User: The target is acylphosphatase from Weissella: MIAKKVIVRGRVQGVGFRYFTKQLADKLGVTGVVWNASDGSVRIEAQADETVMTDFVNGVKVSPSPYGRVDSVESEIIPVDESRRVFKAI

The starting nanobody is: DVQLVESGGGLVQPGGSLRLSCAASESIANIVNLAWYRQGPGEQRELVAVINIFDVTKYADSVKGRFTISRDNAKNMVYLLMSNLRPEDTAVYYCNRYGRGPWGQGTQVTVSS

Model: Every structure and outcome here is computed, and none is confirmed by experiment.

User: Numbering each chain sequentially, what do the binder mutations F54N and R97N do?

Model: Predicted affinity falls, so the starting design remains the parent. Phe54 in CDR2 rests against target Gln23 and Leu24, whereas the smaller, polar Asn54 only grazes Leu24 and Lys27. Binder Val32 also loses Leu24, and position 97 in CDR3 gives up a faint contact with target Asp55. Lost nonpolar packing is a plausible cause.

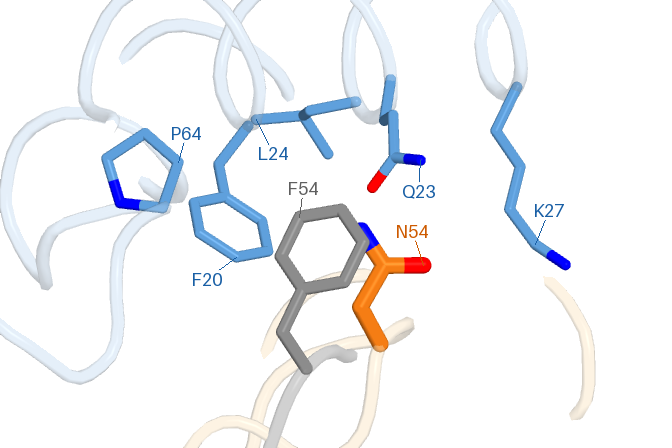
F54N near target Gln23, Leu24 and Lys27, with the old side chain gray, the new one orange and target residues blue. Here and below, any dashes link polar atoms that lie close in one sampled model; only those that persist from model to model count as bonds in the text.

User: What about D55G, V56T and R100L?

Model: Predicted affinity rises, and this mutant becomes the parent. In CDR2, Val56 touches target Pro66, while Thr56 lies against Val62 and Ser63 and hydrogen bonds to the Ser63 backbone. In CDR3, Leu100 trades arginine's salt bridge with target Asp55 for packing against Thr54 and Asp55. The binder's own position 55 has no stable contact either way.

Binder Asn33 shifts its hydrogen bond from the backbone of target Asn58 to that of Asp55 and now leans on Asn58, while binder Lys58 gains a bond to the target Lys61 backbone. The added bonds may help, but no single mutation can take the credit.

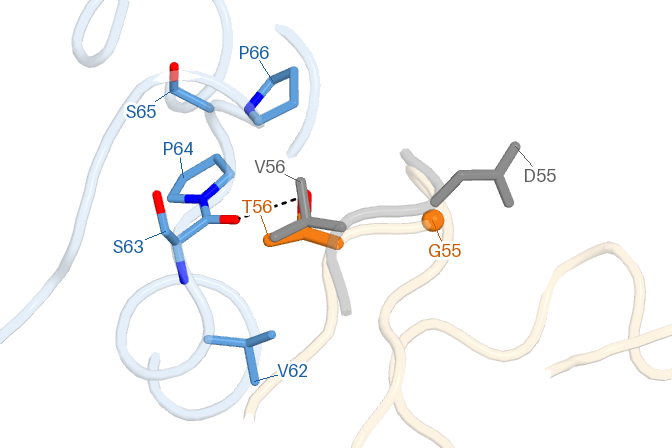
V56T and D55G beside the target stretch from Val62 to Pro66.

User: How do Y98D and L100R fare?

Model: The calculation disfavors them. Tyr98 in CDR3 covers target Asn58 and Val62 and bonds to Asn58 through its backbone. Asp98 keeps only the Asn58 packing and brings a negative charge near target Asp55, which probably repels it. Arg100 regains its salt bridge, but binder Asn33 reverts to its earlier arrangement and Thr56 loses target Val62.

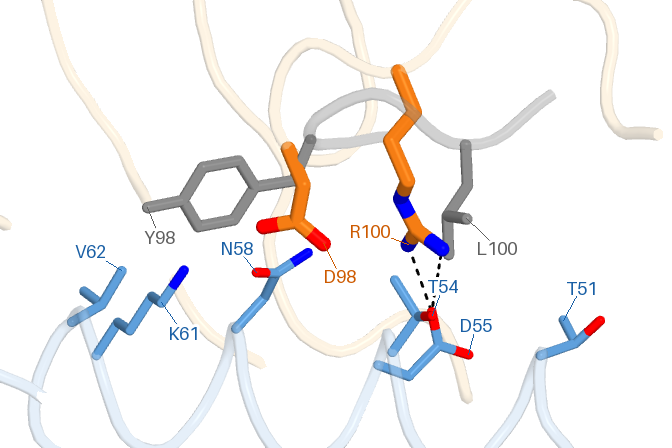
L100R and Y98D with target Thr54, Asp55, Asn58 and Val62.

User: And F54L with Y98R?

Model: Predicted affinity is far lower. In the parent, Phe54 meets target Gln23, Leu24 and Pro64, and Tyr98 meets Asn58 and Val62. The mutant cannot be placed reliably on the target, so its contacts are unknown. Removing both aromatic rings may take away too much flat packing surface.

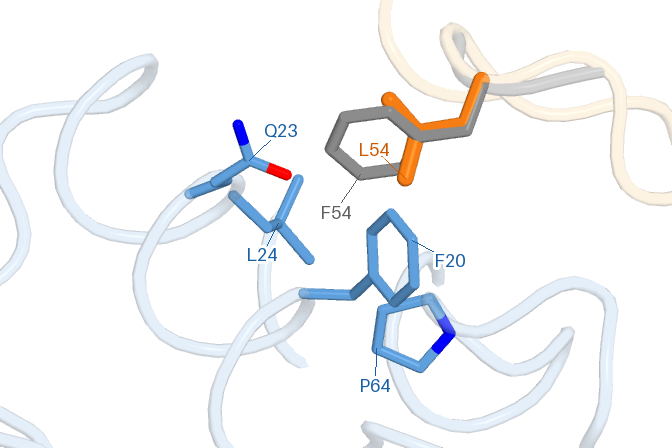
F54L overlaid on the parent's pose, near target Phe20, Gln23, Leu24 and Pro64.

User: What happens with F54A and Y98F?

Model: Predicted affinity falls steeply, and no dependable binding arrangement emerges. Phe98 retains the ring that faces target Asn58 and Val62, while Ala54 loses the one facing Gln23, Leu24 and Pro64. That makes alanine the likelier culprit, though the missing tyrosine hydroxyl could also matter.

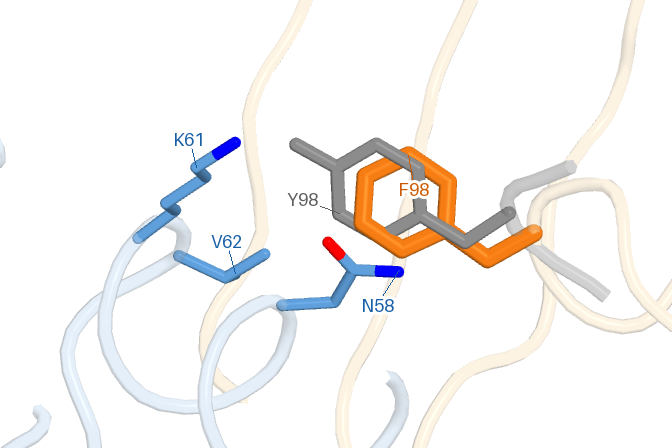
Y98F with target Asn58, Lys61 and Val62.

User: What do K58N and Y98K do?

Model: They are strongly disfavored by the calculation. Binder Lys58 in CDR2 lies along target Val62 and hydrogen bonds to the backbones of Lys61 and Val70. The mutant's placement is uncertain, but asparagine may be too short for those bonds, and a flexible lysine is probably a poor substitute for the Tyr98 ring.

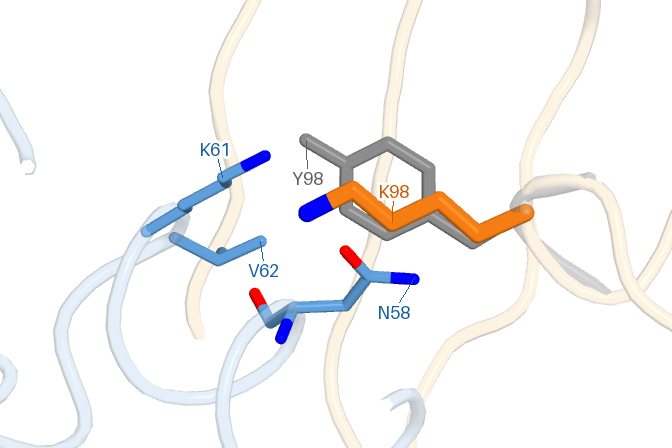
Y98K overlaid on the parent's pose, beside target Asn58, Lys61 and Val62.

User: How about F54H and T56P?

Model: Predicted affinity is higher, and both mutations join the parent. Unlike phenylalanine, His54 sits against target Phe20 instead of Gln23 and Leu24, and it adds a hydrogen bond to the Pro64 backbone while keeping that packing. Pro56 gives up threonine's bond to target Ser63 but touches Val62, Ser63 and now Pro66.

Elsewhere, binder Asn52 gains a bond to the target Gly59 backbone, Leu100 reaches target Thr51, and Lys58 loses its bond to target Lys61. Histidine offers a ring that can also hydrogen bond, and proline may stiffen CDR2, but their contributions cannot be separated.

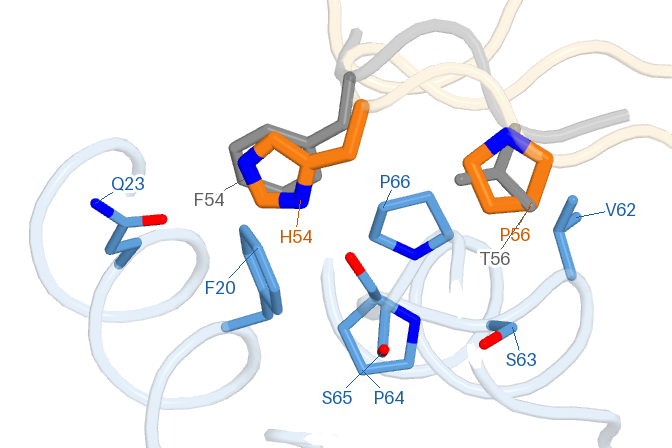
F54H and T56P with target Phe20, Val62, Ser63, Pro64 and Pro66.

User: What comes of N30F, V32M and K58A?

Model: Predicted affinity falls sharply. In the parent's CDR1, Asn30 hydrogen bonds to target Lys27 and Val32 nestles against Leu24 and Leu28, while Lys58 in CDR2 holds target Val62 and the Val70 backbone. The mutant has no trustworthy modelled complex. Phenylalanine and alanine cannot form side-chain hydrogen bonds, and methionine may crowd the two leucines.

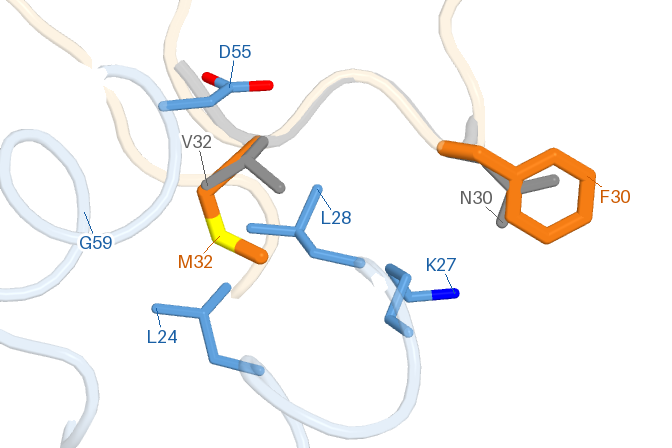
V32M and N30F overlaid on the parent's pose, near target Leu24, Lys27 and Leu28.

User: And V32K with L100M?

Model: The calculation heavily disfavors this pair and finds no convincing placement. Lysine would put a charge where Val32 meets the nonpolar target Leu24 and Leu28, which is likely costly. Methionine also replaces Leu100 against target Thr51, Thr54 and Asp55, so either mutation could be responsible.

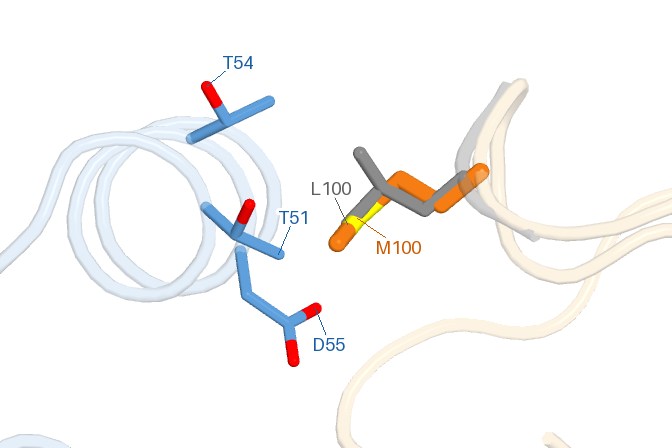
L100M overlaid on the parent's pose, beside target Thr51, Thr54 and Asp55.

User: What if L100M comes with I53V instead?

Model: Predicted affinity is much lower. Val53 in CDR2 still touches target Lys27 as isoleucine does, and Met100 keeps leucine's contacts with Thr51, Thr54 and Asp55. The only visible loss is a hydrogen bond from binder Asn33 to target Asp55, so the contacts do not readily explain so large a drop.

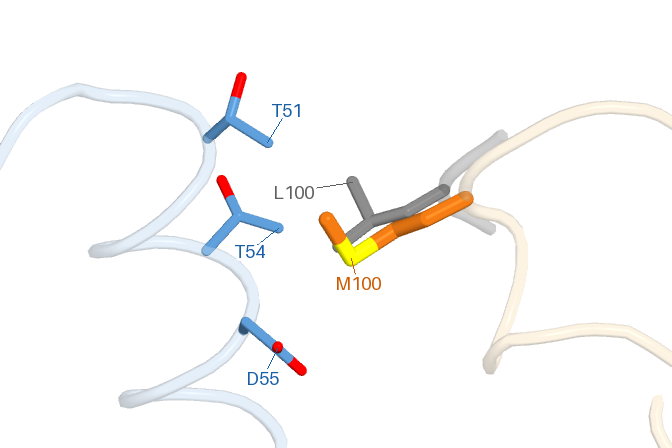
L100M with target Thr51, Thr54 and Asp55.

User: What is the effect of N30T, N33Q and Y98K?

Model: Predicted affinity falls a long way, and the new contacts cannot be read with confidence. The parent's Asn33 bonds to both the backbone and side chain of target Asp55 and leans on Asn58, a geometry that the longer glutamine may spoil. The other mutations put at risk Asn30's bond to target Lys27 and Tyr98's contact with Asn58.

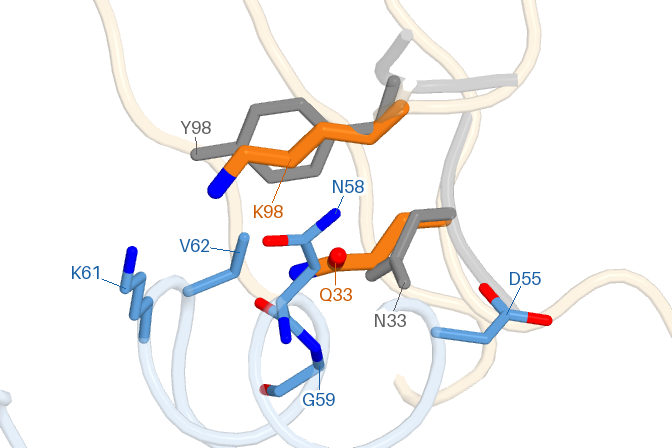
N33Q and Y98K overlaid on the parent's pose, near target Asp55, Asn58 and Val62.

User: How do V32E and L100E compare with the parent?

Model: They are strongly disfavored by the calculation, with no settled complex. Judging from the parent, Glu32 would face target Leu24 and Leu28, and Glu100 would sit beside Asp55. Burying one charge against leucines and placing another near a like charge are both plausible penalties.

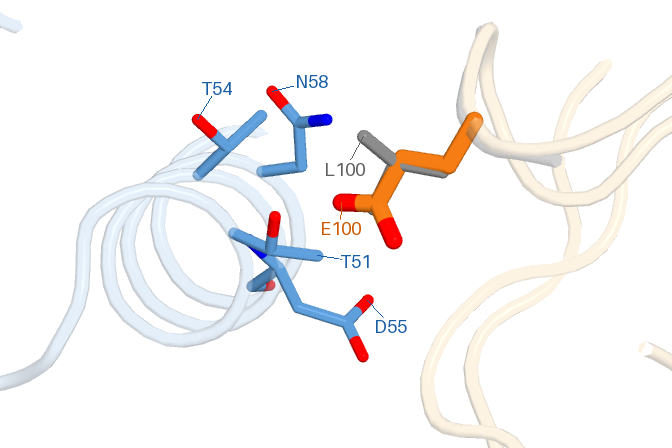
L100E overlaid on the parent's pose, near target Thr51, Thr54, Asp55 and Asn58.

User: What about V50M, K58W and Y98N?

Model: This mutant has far lower predicted affinity, and its position on the target is unresolved. Binder Val50 and Lys58 both touch target Val62, where bulkier side chains may not fit. Asn98 also lacks the ring that Tyr98 lays against target Asn58.

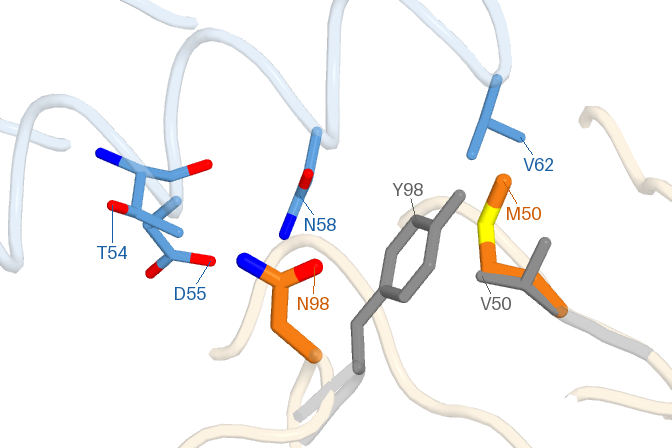
Y98N and V50M overlaid on the parent's pose, with target Asp55, Asn58 and Val62.

User: And V50F, I53E and K58Y?

Model: Predicted affinity falls greatly, again without a reliable structure. Two new rings may crowd target Val62, and Lys58's bond to the target Val70 backbone is probably lost. Glu53 could in principle pair with target Lys27, which Ile53 rests against, but any such benefit does not rescue the combination.

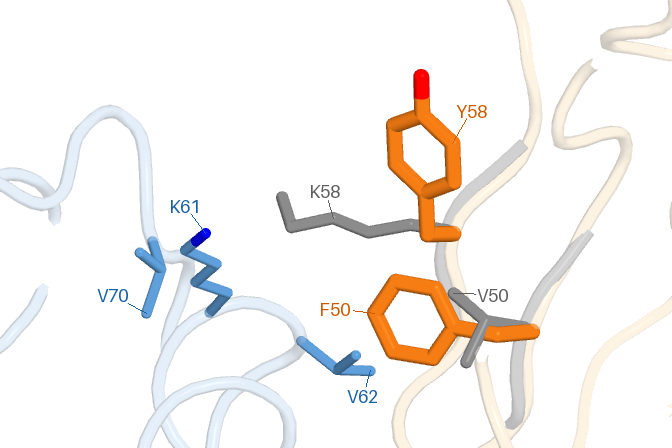
K58Y and V50F overlaid on the parent's pose, near target Lys61, Val62 and Val70.

User: What do P56S and Y98D give?

Model: They give much lower predicted affinity and no clear binding mode. Serine is more flexible than Pro56 and offers less nonpolar surface to target Val62, Ser63 and Pro66. Asp98 removes the ring from target Asn58 and may again be repelled by Asp55.

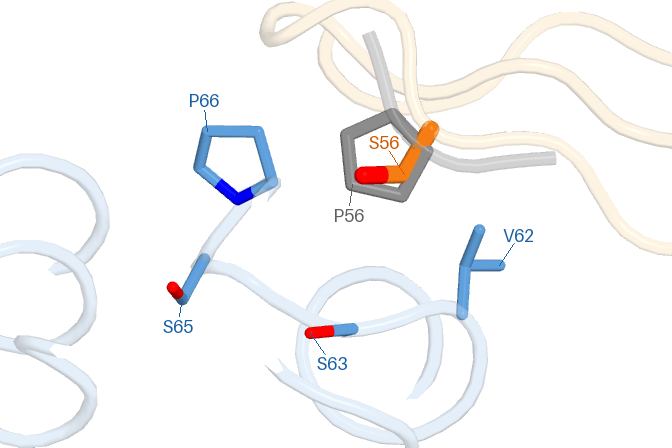
P56S overlaid on the parent's pose, beside target Val62, Ser63 and Pro66.

User: How do N30D and H54I fare?

Model: The calculation disfavors them by a wide margin and leaves their contacts uncertain. Isoleucine has neither the ring that His54 sets against target Phe20 and Pro64 nor a side chain able to bond to the Pro64 backbone. Asp30 might still engage target Lys27 as Asn30 does, which points tentatively to position 54.

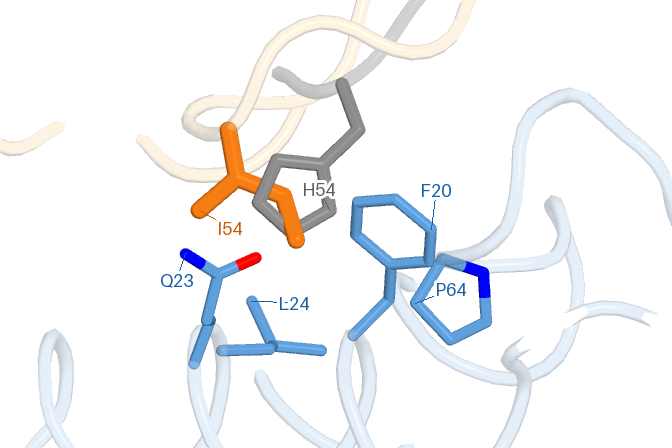
H54I with target Phe20, Gln23, Leu24 and Pro64.

User: Which design is best overall, and what does this target want from a binder?

Model: The best carries F54H, D55G, V56P (by way of threonine) and R100L. Its interface is confidently modelled, and its predicted affinity is far higher than the starting design's.

Its sequence is: DVQLVESGGGLVQPGGSLRLSCAASESIANIVNLAWYRQGPGEQRELVAVINIHGPTKYADSVKGRFTISRDNAKNMVYLLMSNLRPEDTAVYYCNRYGLGPWGQGTQVTVSS

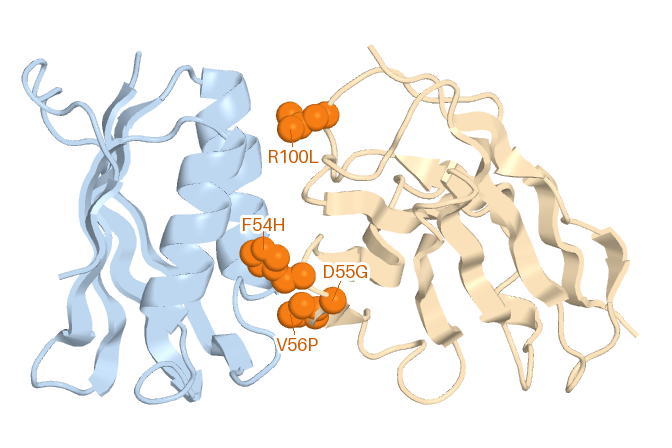
The whole final complex, with the target pale blue, the binder pale orange and side chains that differ from the start as orange spheres.

Because the mutations come in groups, preferences at single positions are inferences. In CDR2, the predictions favor an aromatic ring at 54, best of all histidine against target Phe20 and Pro64, together with proline at 56 against Val62, Ser63 and Pro66. Binder Val50, Asn52 and Lys58 surround target Val62, the latter two also bonding to the target backbone, and Ile53 rests on target Lys27.

In CDR1, they favor keeping a small nonpolar Val32 against target Leu24 and Leu28, with Asn30 and Asn33 bonding to target Lys27 and Asp55. In CDR3, they favor Tyr98 on target Asn58 and Leu100 on Thr51, Thr54 and Asp55, while Arg97 supplies a salt bridge to Asp55.

They argue against losing the ring at binder position 54, replacing Tyr98 or Lys58, putting charge against the target's leucines, placing acids near its Asp55, and adding bulk around its Val62. Even a conservative pair such as I53V with L100M can be strongly disfavored.